# Reshaping a minibinder against an HTH HARE-type domain

Our target comes from a Pseudomonadota HTH HARE-type domain-containing protein: MAQKLLKHELVERLLKLKEKQDELTVQMQCLSQEINALAQPYIPKEPKPQSLITMQLVAQVLRENPDWMLCGEIAEKVLALVGIPQFVDVGDKHYKAVNRILVKLRKRGIVESGFRFWRLIPL

We start with this 87-residue minibinder: SALEREFKARLVRLAESEFRSALENGLSPVEAMEYVRRKVRRWIKFGSEEEDEEEEDLSEAEREALRFLRRLMRLVDRTLRALEAAA

Folding the sequences together gives this model.
């Protein structure tokens, strides 16, 4: 009697959990759709407005200075072209942007690198 | 190989040149040393030939929305797992 009653109760619990699992799965799908709809206005369609550092400026510095340079040297020459005052702390942003551009140029086969030095690939 | 030795030598030469330039432009020795220290730190920090996956430029509001979404999805997943484990 008691053992048979316990088996029925366990089976009933499992069925209730299966029903809750199915309900939660549907609710998760609906919630995911609702979250995606809420997130749409925050996803930019256009690239952010430009930083001061452009690929064109980096390429200009590399053409004018064909010897090996550090990323920081390239960044400082680009900042000078843009007109940033000397001895002002400009933060990390521009150095990071130049590093990213140099990696992109290397991937395109235009620039070569070695042990943190960068230069235009000779013609 | 030769570039490895040149990297260290280049840092020393650049630091000395920047320190001299700062003094010539009227910075005190303390100001000049702090300026050079910040520059050298950035020259070492950036310039890696290896770069992780590029991070998208998102606004602060967009980053907050994405963090909220990730927390919400984790909460739902944990709740589902807890219900399954209670069987």
């Amino acid at each position: 009697m008691a053992q048979k009653l316990l088996k029925h109760e366990l089976v009933e619990r499992l069925l209730k959990l299966k029903e809750k699992q199915d309900e939660l799965t549907v609710q998760m799908q609906c919630l995911s759709q609702e979250i995606n709809a809420l997130a749409q206005p925050y996803i930019p369609k256009e690239p952010k407005p430009q930083s001061l550092i452009t690929m064109q400026l980096v390429a200009q510095v590399l053409r004018e200075n064909p010897d090996w340079m550090l990323c920081g040297e390239i960044a400082e020459k680009v900042l000078a072209l843009v007109g940033i005052p000397q001895f002002v702390d400009v933060g990390d942003k521009h150095y990071k942007a130049v590093n990213r551009i140099l990696v992109k140029l290397r991937k395109r086969g235009i620039v070569e690198s070695g042990f943190r030095f960068w230069r235009l690939i000779p013609l | 190989s030769a570039l490895e030795r040149e990297f260290k030598a280049r840092l020393v030469r650049l630091a000395e040149s920047e320190f001299r330039s700062a003094l010539e432009n009227g910075l005190s020795p303390v100001e000049a040393m702090e300026y050079v220290r910040r520059k050298v730190r950035r020259w070492i920090k950036f310039g890696s030939e290896e770069e992780d996956e590029e991070e998208e430029d998102l606004s602060e509001a967009e980053r907050e929305a994405l963090r909220f979404l990730r927390r919400l999805m984790r909460l739902v997943d944990r709740t589902l797992r807890a219900l399954e484990a209670a069987a």

Let's walk around the site. The target offers a hydrophobic patch, Leu70, Phe115 and Phe117, to the binder's first helix. Its acidic Glu76, Asp89 and Asp92 meet basic side chains on the second helix. The binder loop that follows lays its backbone against the target's Asn99, Arg106, Arg116 and Trp118.

Every structure here, and every gain, loss or tie, is computed rather than measured. Each candidate is built on the best design so far, which we call the working design, and is compared with it.

## 1. S59P/E62Q

We begin with S59P/E62Q, which ranks about the same as the starting design. Binder position 59, in a loop, makes no lasting contact as serine or proline. In the third helix, Glu62 has no steady partner either, and Gln62 only grazes the target's Asn36. We keep the starting sequence.

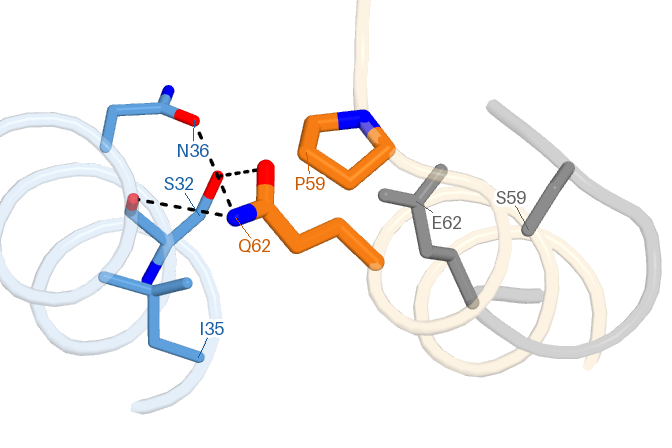
S59P/E62Q near target Ser32, Ile35 and Asn36, with old side chains in gray (overlaid on the new pose), new ones in orange and target residues in blue. Only one of the repeated predictions is pictured each time, with dashes for its possible hydrogen bonds; the text follows the consensus of the predictions, so the two can differ.

## 2. S21V/E49R

With S21V/E49R, predicted affinity is essentially unchanged. Val21, in the first helix, rests against the target's Phe87, which serine only brushed. In the loop, Arg49 gives up glutamate's hydrogen bonds and brings a positive charge near target Arg106. A gain and a loss may be cancelling, and we take neither forward.

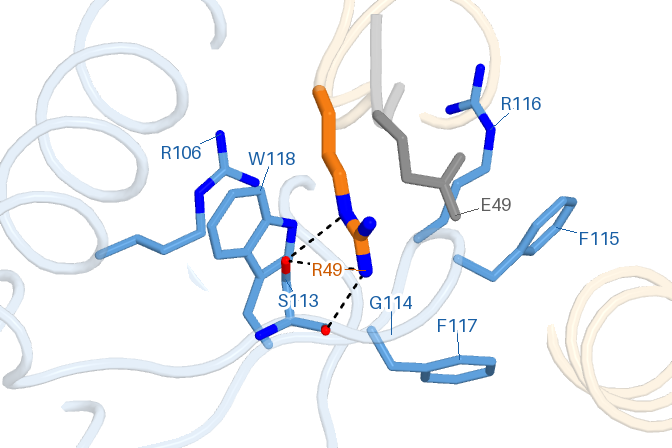
E49R beside target Arg106 and the stretch from Ser113 to Trp118.

## 3. I44D

Next comes I44D, which is expected to enhance affinity greatly. Both residues, near the end of the second helix, hydrogen-bond through their backbone to target Arg116. But the binder resettles: its Trp43 leaves target Gly72 and Glu76 for Leu70 and a backbone bond to Arg116, and its Ala61 reaches target Phe115.

Aspartate plausibly suits the neighborhood of an arginine better than isoleucine does, although no salt bridge appears. This becomes our working design.

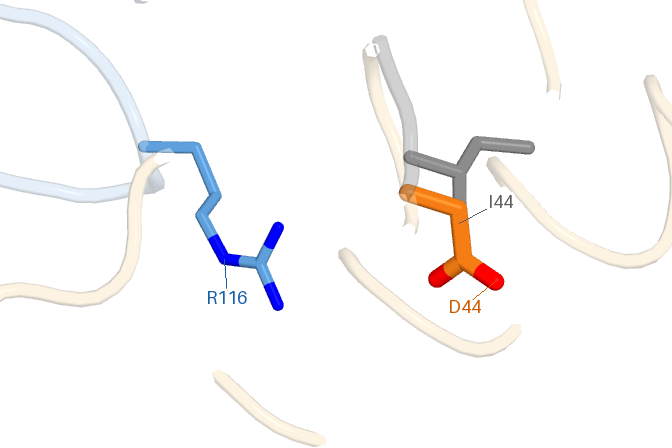
I44D next to the target's Arg116.

## 4. L3Y/L14R

The first-helix pair L3Y/L14R ranks far worse. Leu3 touches the target's Trp68, Gly114, Phe115 and Phe117, while tyrosine keeps only Phe115. Arg14 gains a salt bridge to target Glu73 but loses leucine's contact with Leu70. A charge may be unwelcome beside the hydrophobic patch, though we cannot separate the two substitutions.

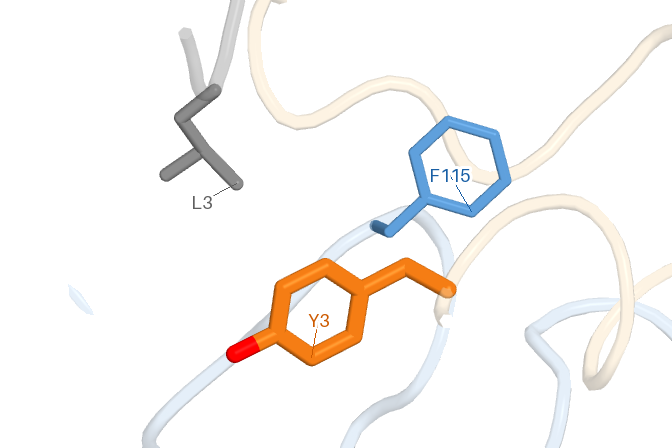
L3Y at target Phe115, with the old binder overlaid on the new pose.

## 5. W43Y

What about W43Y, in the second helix? It is expected to reduce affinity sharply. Tyrosine keeps tryptophan's contacts with target Leu70 and Arg116 and adds Gly72, Glu73, Glu76 and Tyr95. Those extra contacts do not explain the drop, and they remind us that touching more residues need not mean fitting better.

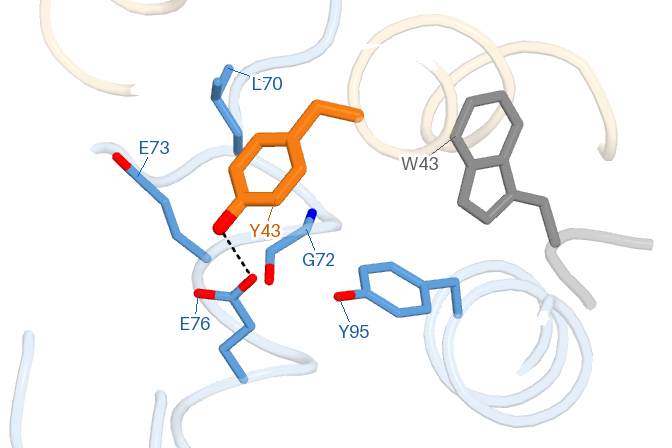
W43Y overlaid in the new pose among target Leu70, Gly72, Glu73, Glu76 and Tyr95.

## 6. R10F

R10F ranks far below the working design. From the first helix, Arg10 forms a salt bridge with target Glu73 and a hydrogen bond to the backbone of Trp68. Phenylalanine lies against target Leu70 and Phe117 but can make neither polar interaction, which probably accounts for the cost.

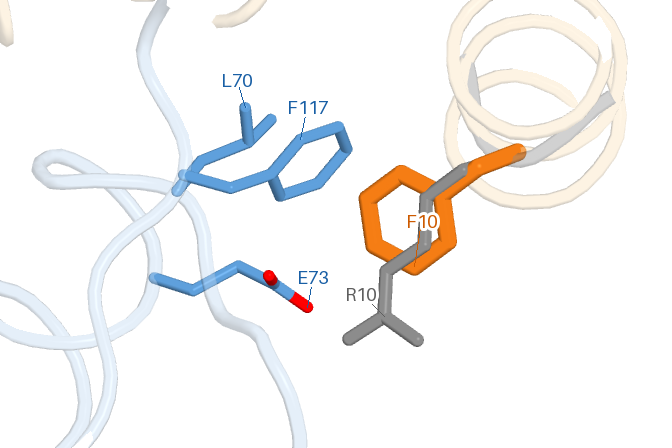
R10F overlaid in the new pose with target Leu70, Glu73 and Phe117.

## 7. E62F

Now E62F, in the third helix, where we see a large predicted loss of affinity. In the working design, Glu62 leans on the target's Phe115. You might imagine two aromatic rings pairing here, but the binder shifts and Phe62 finds no stable partner.

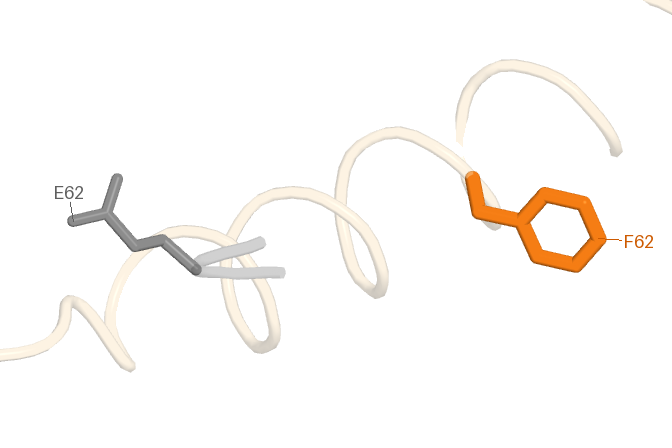
E62F overlaid in the new pose, with no target residue near enough to draw.

## 8. F46L

In the loop, F46L ranks much worse. Phe46 lies against the target's Asp92, Tyr95 and Lys96, with its backbone bonded to Arg116. Leucine touches Cys71 and Tyr95 instead, and binder residues 43, 44 and 46 all lose their backbone bonds to Arg116. The ring may hold this whole segment in register.

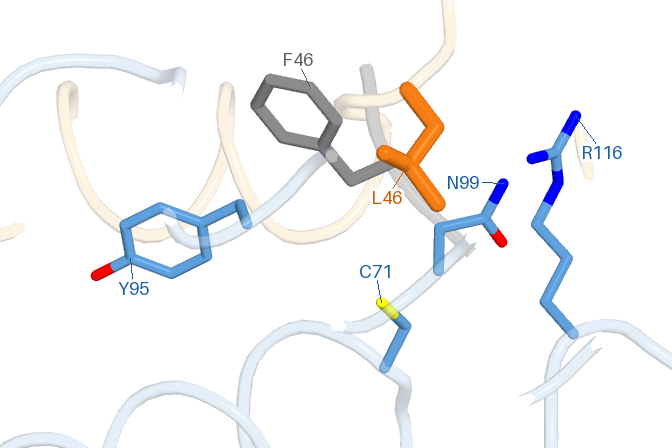
F46L overlaid in the new pose near target Cys71, Tyr95, Asn99 and Arg116.

## 9. G47N

One residue along, G47N is expected to reduce affinity substantially. The backbone of Gly47 hydrogen-bonds to target Asn99 and Trp118. Asparagine holds no lasting contact, and the neighboring backbone bonds to target Arg116 disappear too. Glycine likely allows a close approach, or a backbone shape, that a side chain disrupts.

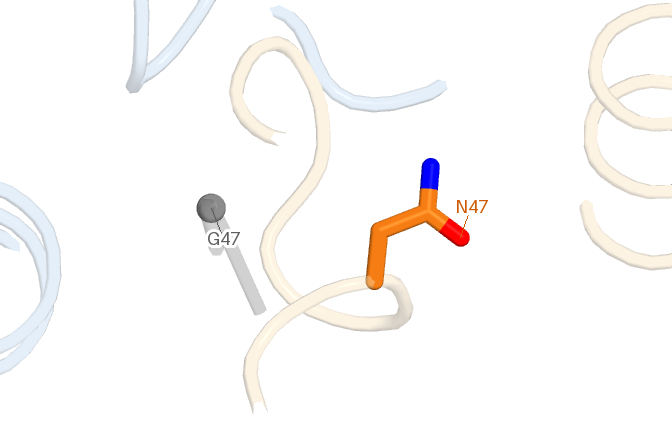
G47N overlaid in the new pose, with no target residue within drawing distance.

## 10. D44I/A61E

D44I/A61E ranks far worse. The restored Ile44 keeps its backbone bond to target Arg116, while Glu61, in the third helix, loses alanine's contact with target Phe115. Undoing the aspartate is the natural suspect, given candidate 3, but this pair alone cannot settle the matter.

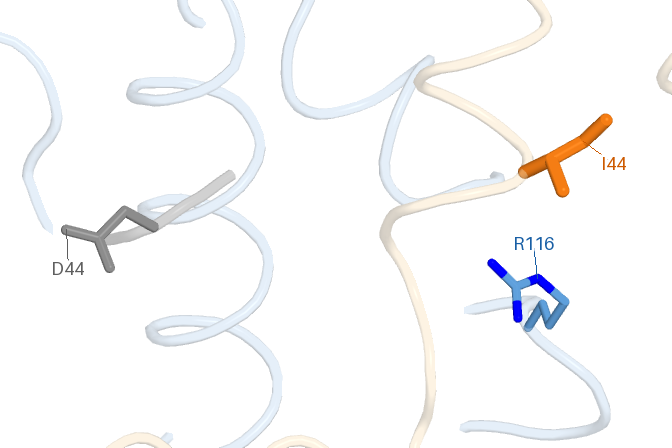
D44I overlaid in the new pose beside target Arg116.

## 11. E49M/E62F

The combination E49M/E62F is expected to reduce affinity. The binder's Glu49 hydrogen-bonds with target Arg106, Ser113 and Gly114, whereas methionine merely rests on Arg106. Binder Phe62 again lacks a partner. Since E62F alone does even more harm, we cannot pin this decline on methionine.

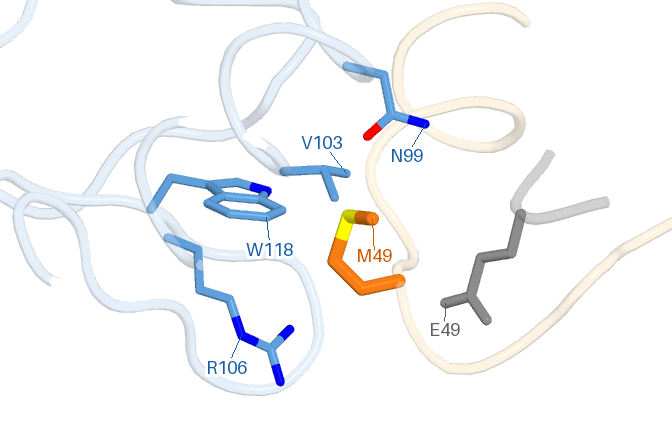
E49M overlaid in the new pose near target Asn99, Val103, Arg106 and Trp118.

## 12. G47L/A65L

With G47L/A65L, the candidate ranks much worse. Leu47 trades glycine's bonds to target Asn99 and Trp118 for contact with Arg116. In the third helix, position 65 touches target Phe115 before and after. The loop substitution is the likelier cause, considering what asparagine does there.

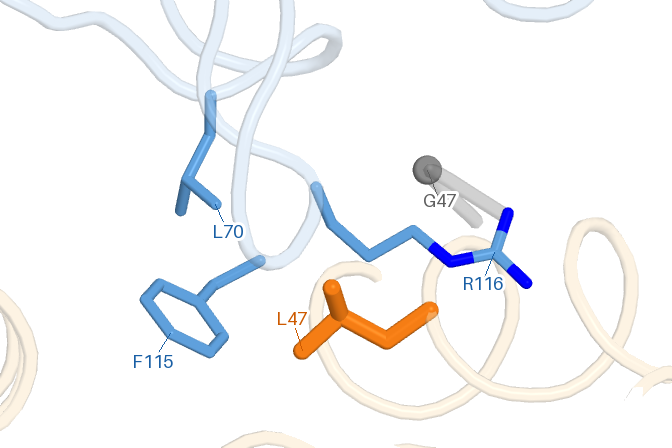
G47L overlaid in the new pose with target Leu70, Phe115 and Arg116.

## 13. A61E

Here is A61E by itself, and it ranks level with the working design. This time glutamate touches target Phe115, just as alanine does. We keep Ala61, but we learn that the loss in candidate 10 probably comes from removing the binder's Asp44.

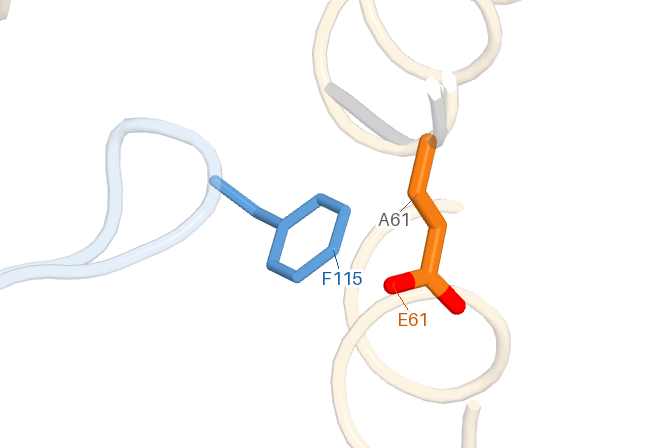
A61E overlaid in the new pose against target Phe115.

## 14. L27P/E50I

Two loop substitutions, L27P/E50I, together rank far worse. Beforehand, Leu27 sits against target Phe87, and Glu50 forms a salt bridge with target Arg106. Afterward, the binder cannot be placed reliably, so we have no new contacts to read. Proline's rigid backbone or the lost charge pair could be responsible.

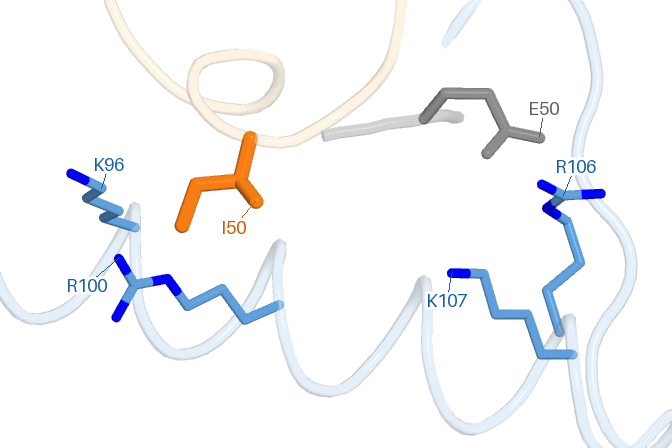
E50I laid onto the earlier pose, near target Lys96, Arg100, Arg106 and Lys107.

## 15. L3W

L3W is expected to leave affinity about where it is. Like tyrosine in candidate 4, tryptophan keeps only target Phe115 among leucine's partners. The wider contacts of Leu3 therefore look dispensable, which hints that L14R causes that earlier loss. The working design keeps leucine.

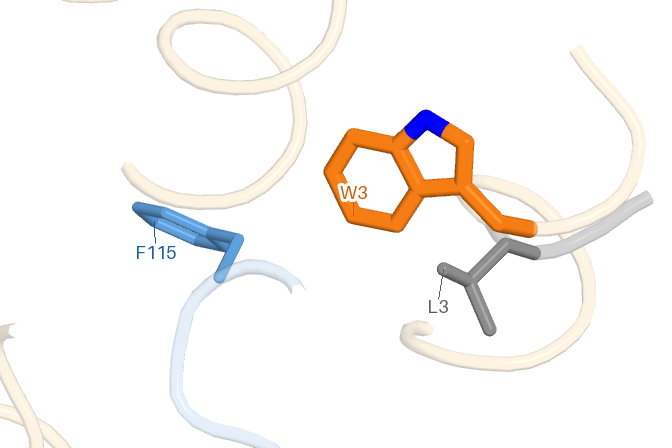
L3W overlaid in the new pose at target Phe115.

## 16. G47T

Back in the loop, G47T brings a steep fall in predicted affinity. Threonine hydrogen-bonds to target Arg116, but glycine's bonds to Asn99 and Trp118 are gone, and binder Trp43 and Phe46 lose their backbone bonds to Arg116. Amide, aliphatic or hydroxyl, each side chain tried here seems to dislodge the loop.

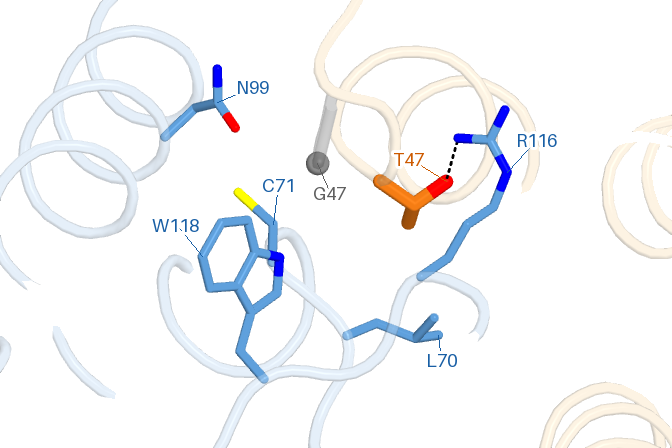
G47T among target Leu70, Cys71, Asn99, Arg116 and Trp118.

## 17. E4S/F46E

E4S/F46E ranks far worse. In the first helix, Ser4 only skims target Phe115, where glutamate made firmer contact. Glu46 abandons the target's Asp92, Tyr95 and Lys96 for Cys71 and the backbone of Gly72. That echoes F46L and suggests the missing ring matters, though serine may contribute.

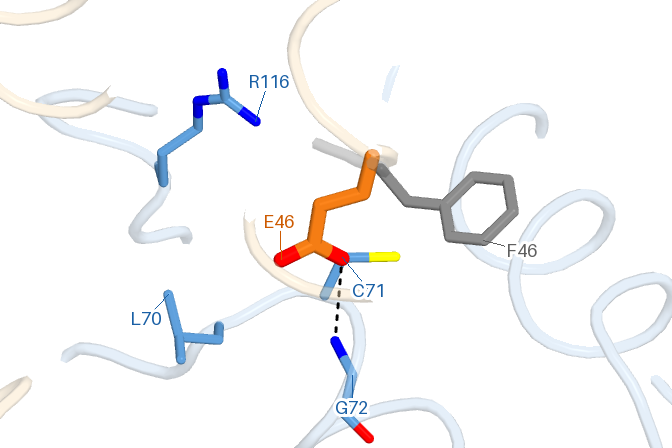
F46E overlaid in the new pose near target Leu70, Cys71, Gly72 and Arg116.

## 18. F7W/D44L

F7W/D44L is expected to reduce affinity greatly. Phe7, in the first helix, nestles among target Leu70, Phe115, Arg116 and Phe117, and the backbone of Asp44 bonds to Arg116. The candidate yields no trustworthy arrangement of the complex. Tryptophan may crowd the patch, or leucine may be as poor a substitute for aspartate as isoleucine appears to be.

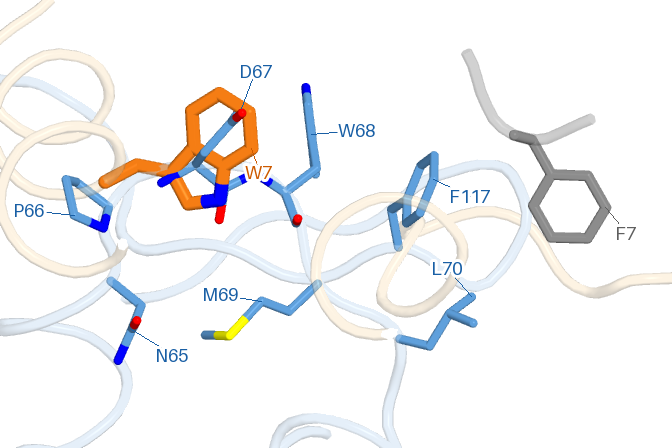
F7W laid onto the earlier pose, beside target Asn65 through Leu70 and Phe117.

## 19. S48G/A65M

Now take S48G/A65M, which ranks better. In the loop, Gly48 keeps serine's backbone bond to target Asn99, and Met65 keeps alanine's contact with target Phe115. As the binder adjusts, its Phe7 reaches target Trp68, its Leu11 meets Leu70, and its Arg10 forms a salt bridge with Asp67, while Leu3 sheds some contacts.

Glycine may ease the loop's turn, and methionine may cover the aromatic ring more fully, but neither is tested alone. We carry both forward.

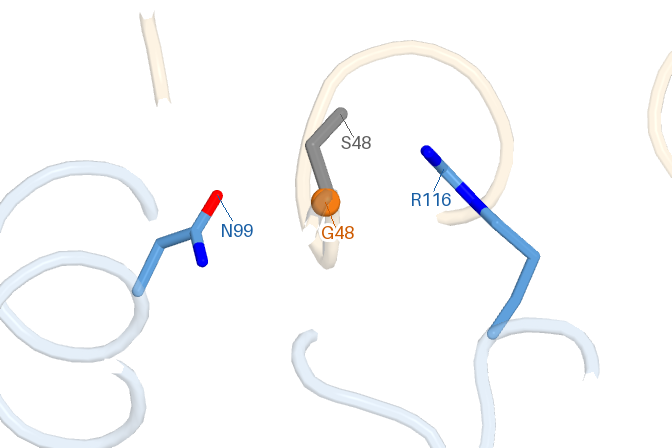
S48G with the target's Asn99 and Arg116.

## The resulting design

The best design overall is candidate 19, which carries I44D/S48G/A65M and ranks far better than the start.

Here is its sequence: SALEREFKARLVRLAESEFRSALENGLSPVEAMEYVRRKVRRWDKFGGEEEDEEEEDLSEAEREMLRFLRRLMRLVDRTLRALEAAA

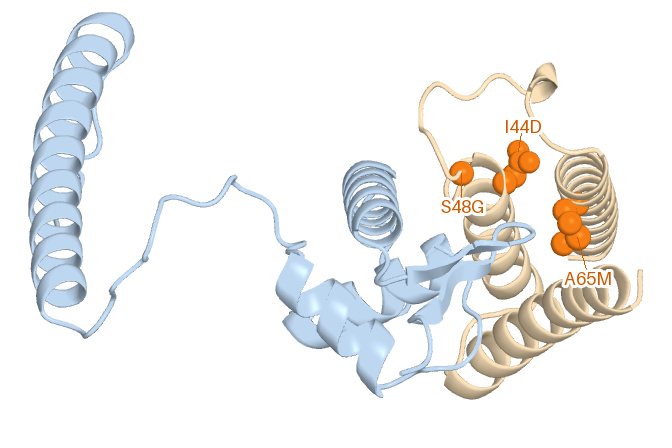
The whole complex, with the target in pale blue, the binder in pale orange and the side chains changed by I44D/S48G/A65M as orange spheres.

So what does this target want? Above all, the predictions favor a binder segment, residues 43 to 49, whose backbone can hydrogen-bond to the target's Arg116, Asn99, Trp118 and Arg106. Within it, they prefer tryptophan at 43, aspartate at 44, phenylalanine at 46 and glycine at 47. Glycine at 48 is favored together with methionine at 65.

Around that segment, the modelled interface covers the target's Leu70, Phe115 and Phe117 with hydrophobic side chains at binder positions 7, 11 and 65. Binder Arg10, Arg38, Lys39, Arg42 and Lys45 answer the target's acids, while binder Glu50 and Glu51 meet its basic Arg100, Arg106 and Lys107. Of these charged positions, only Arg10 is tested by itself.

The predictions advise against adding a side chain at binder position 47, removing the ring at 46, making 44 hydrophobic, shrinking 43 to tyrosine, or putting phenylalanine at 10 or 62. Positions 3 and 61 allow some freedom. Broadly, they favor keeping the loop's backbone seated and the charges matched over simply adding contacts.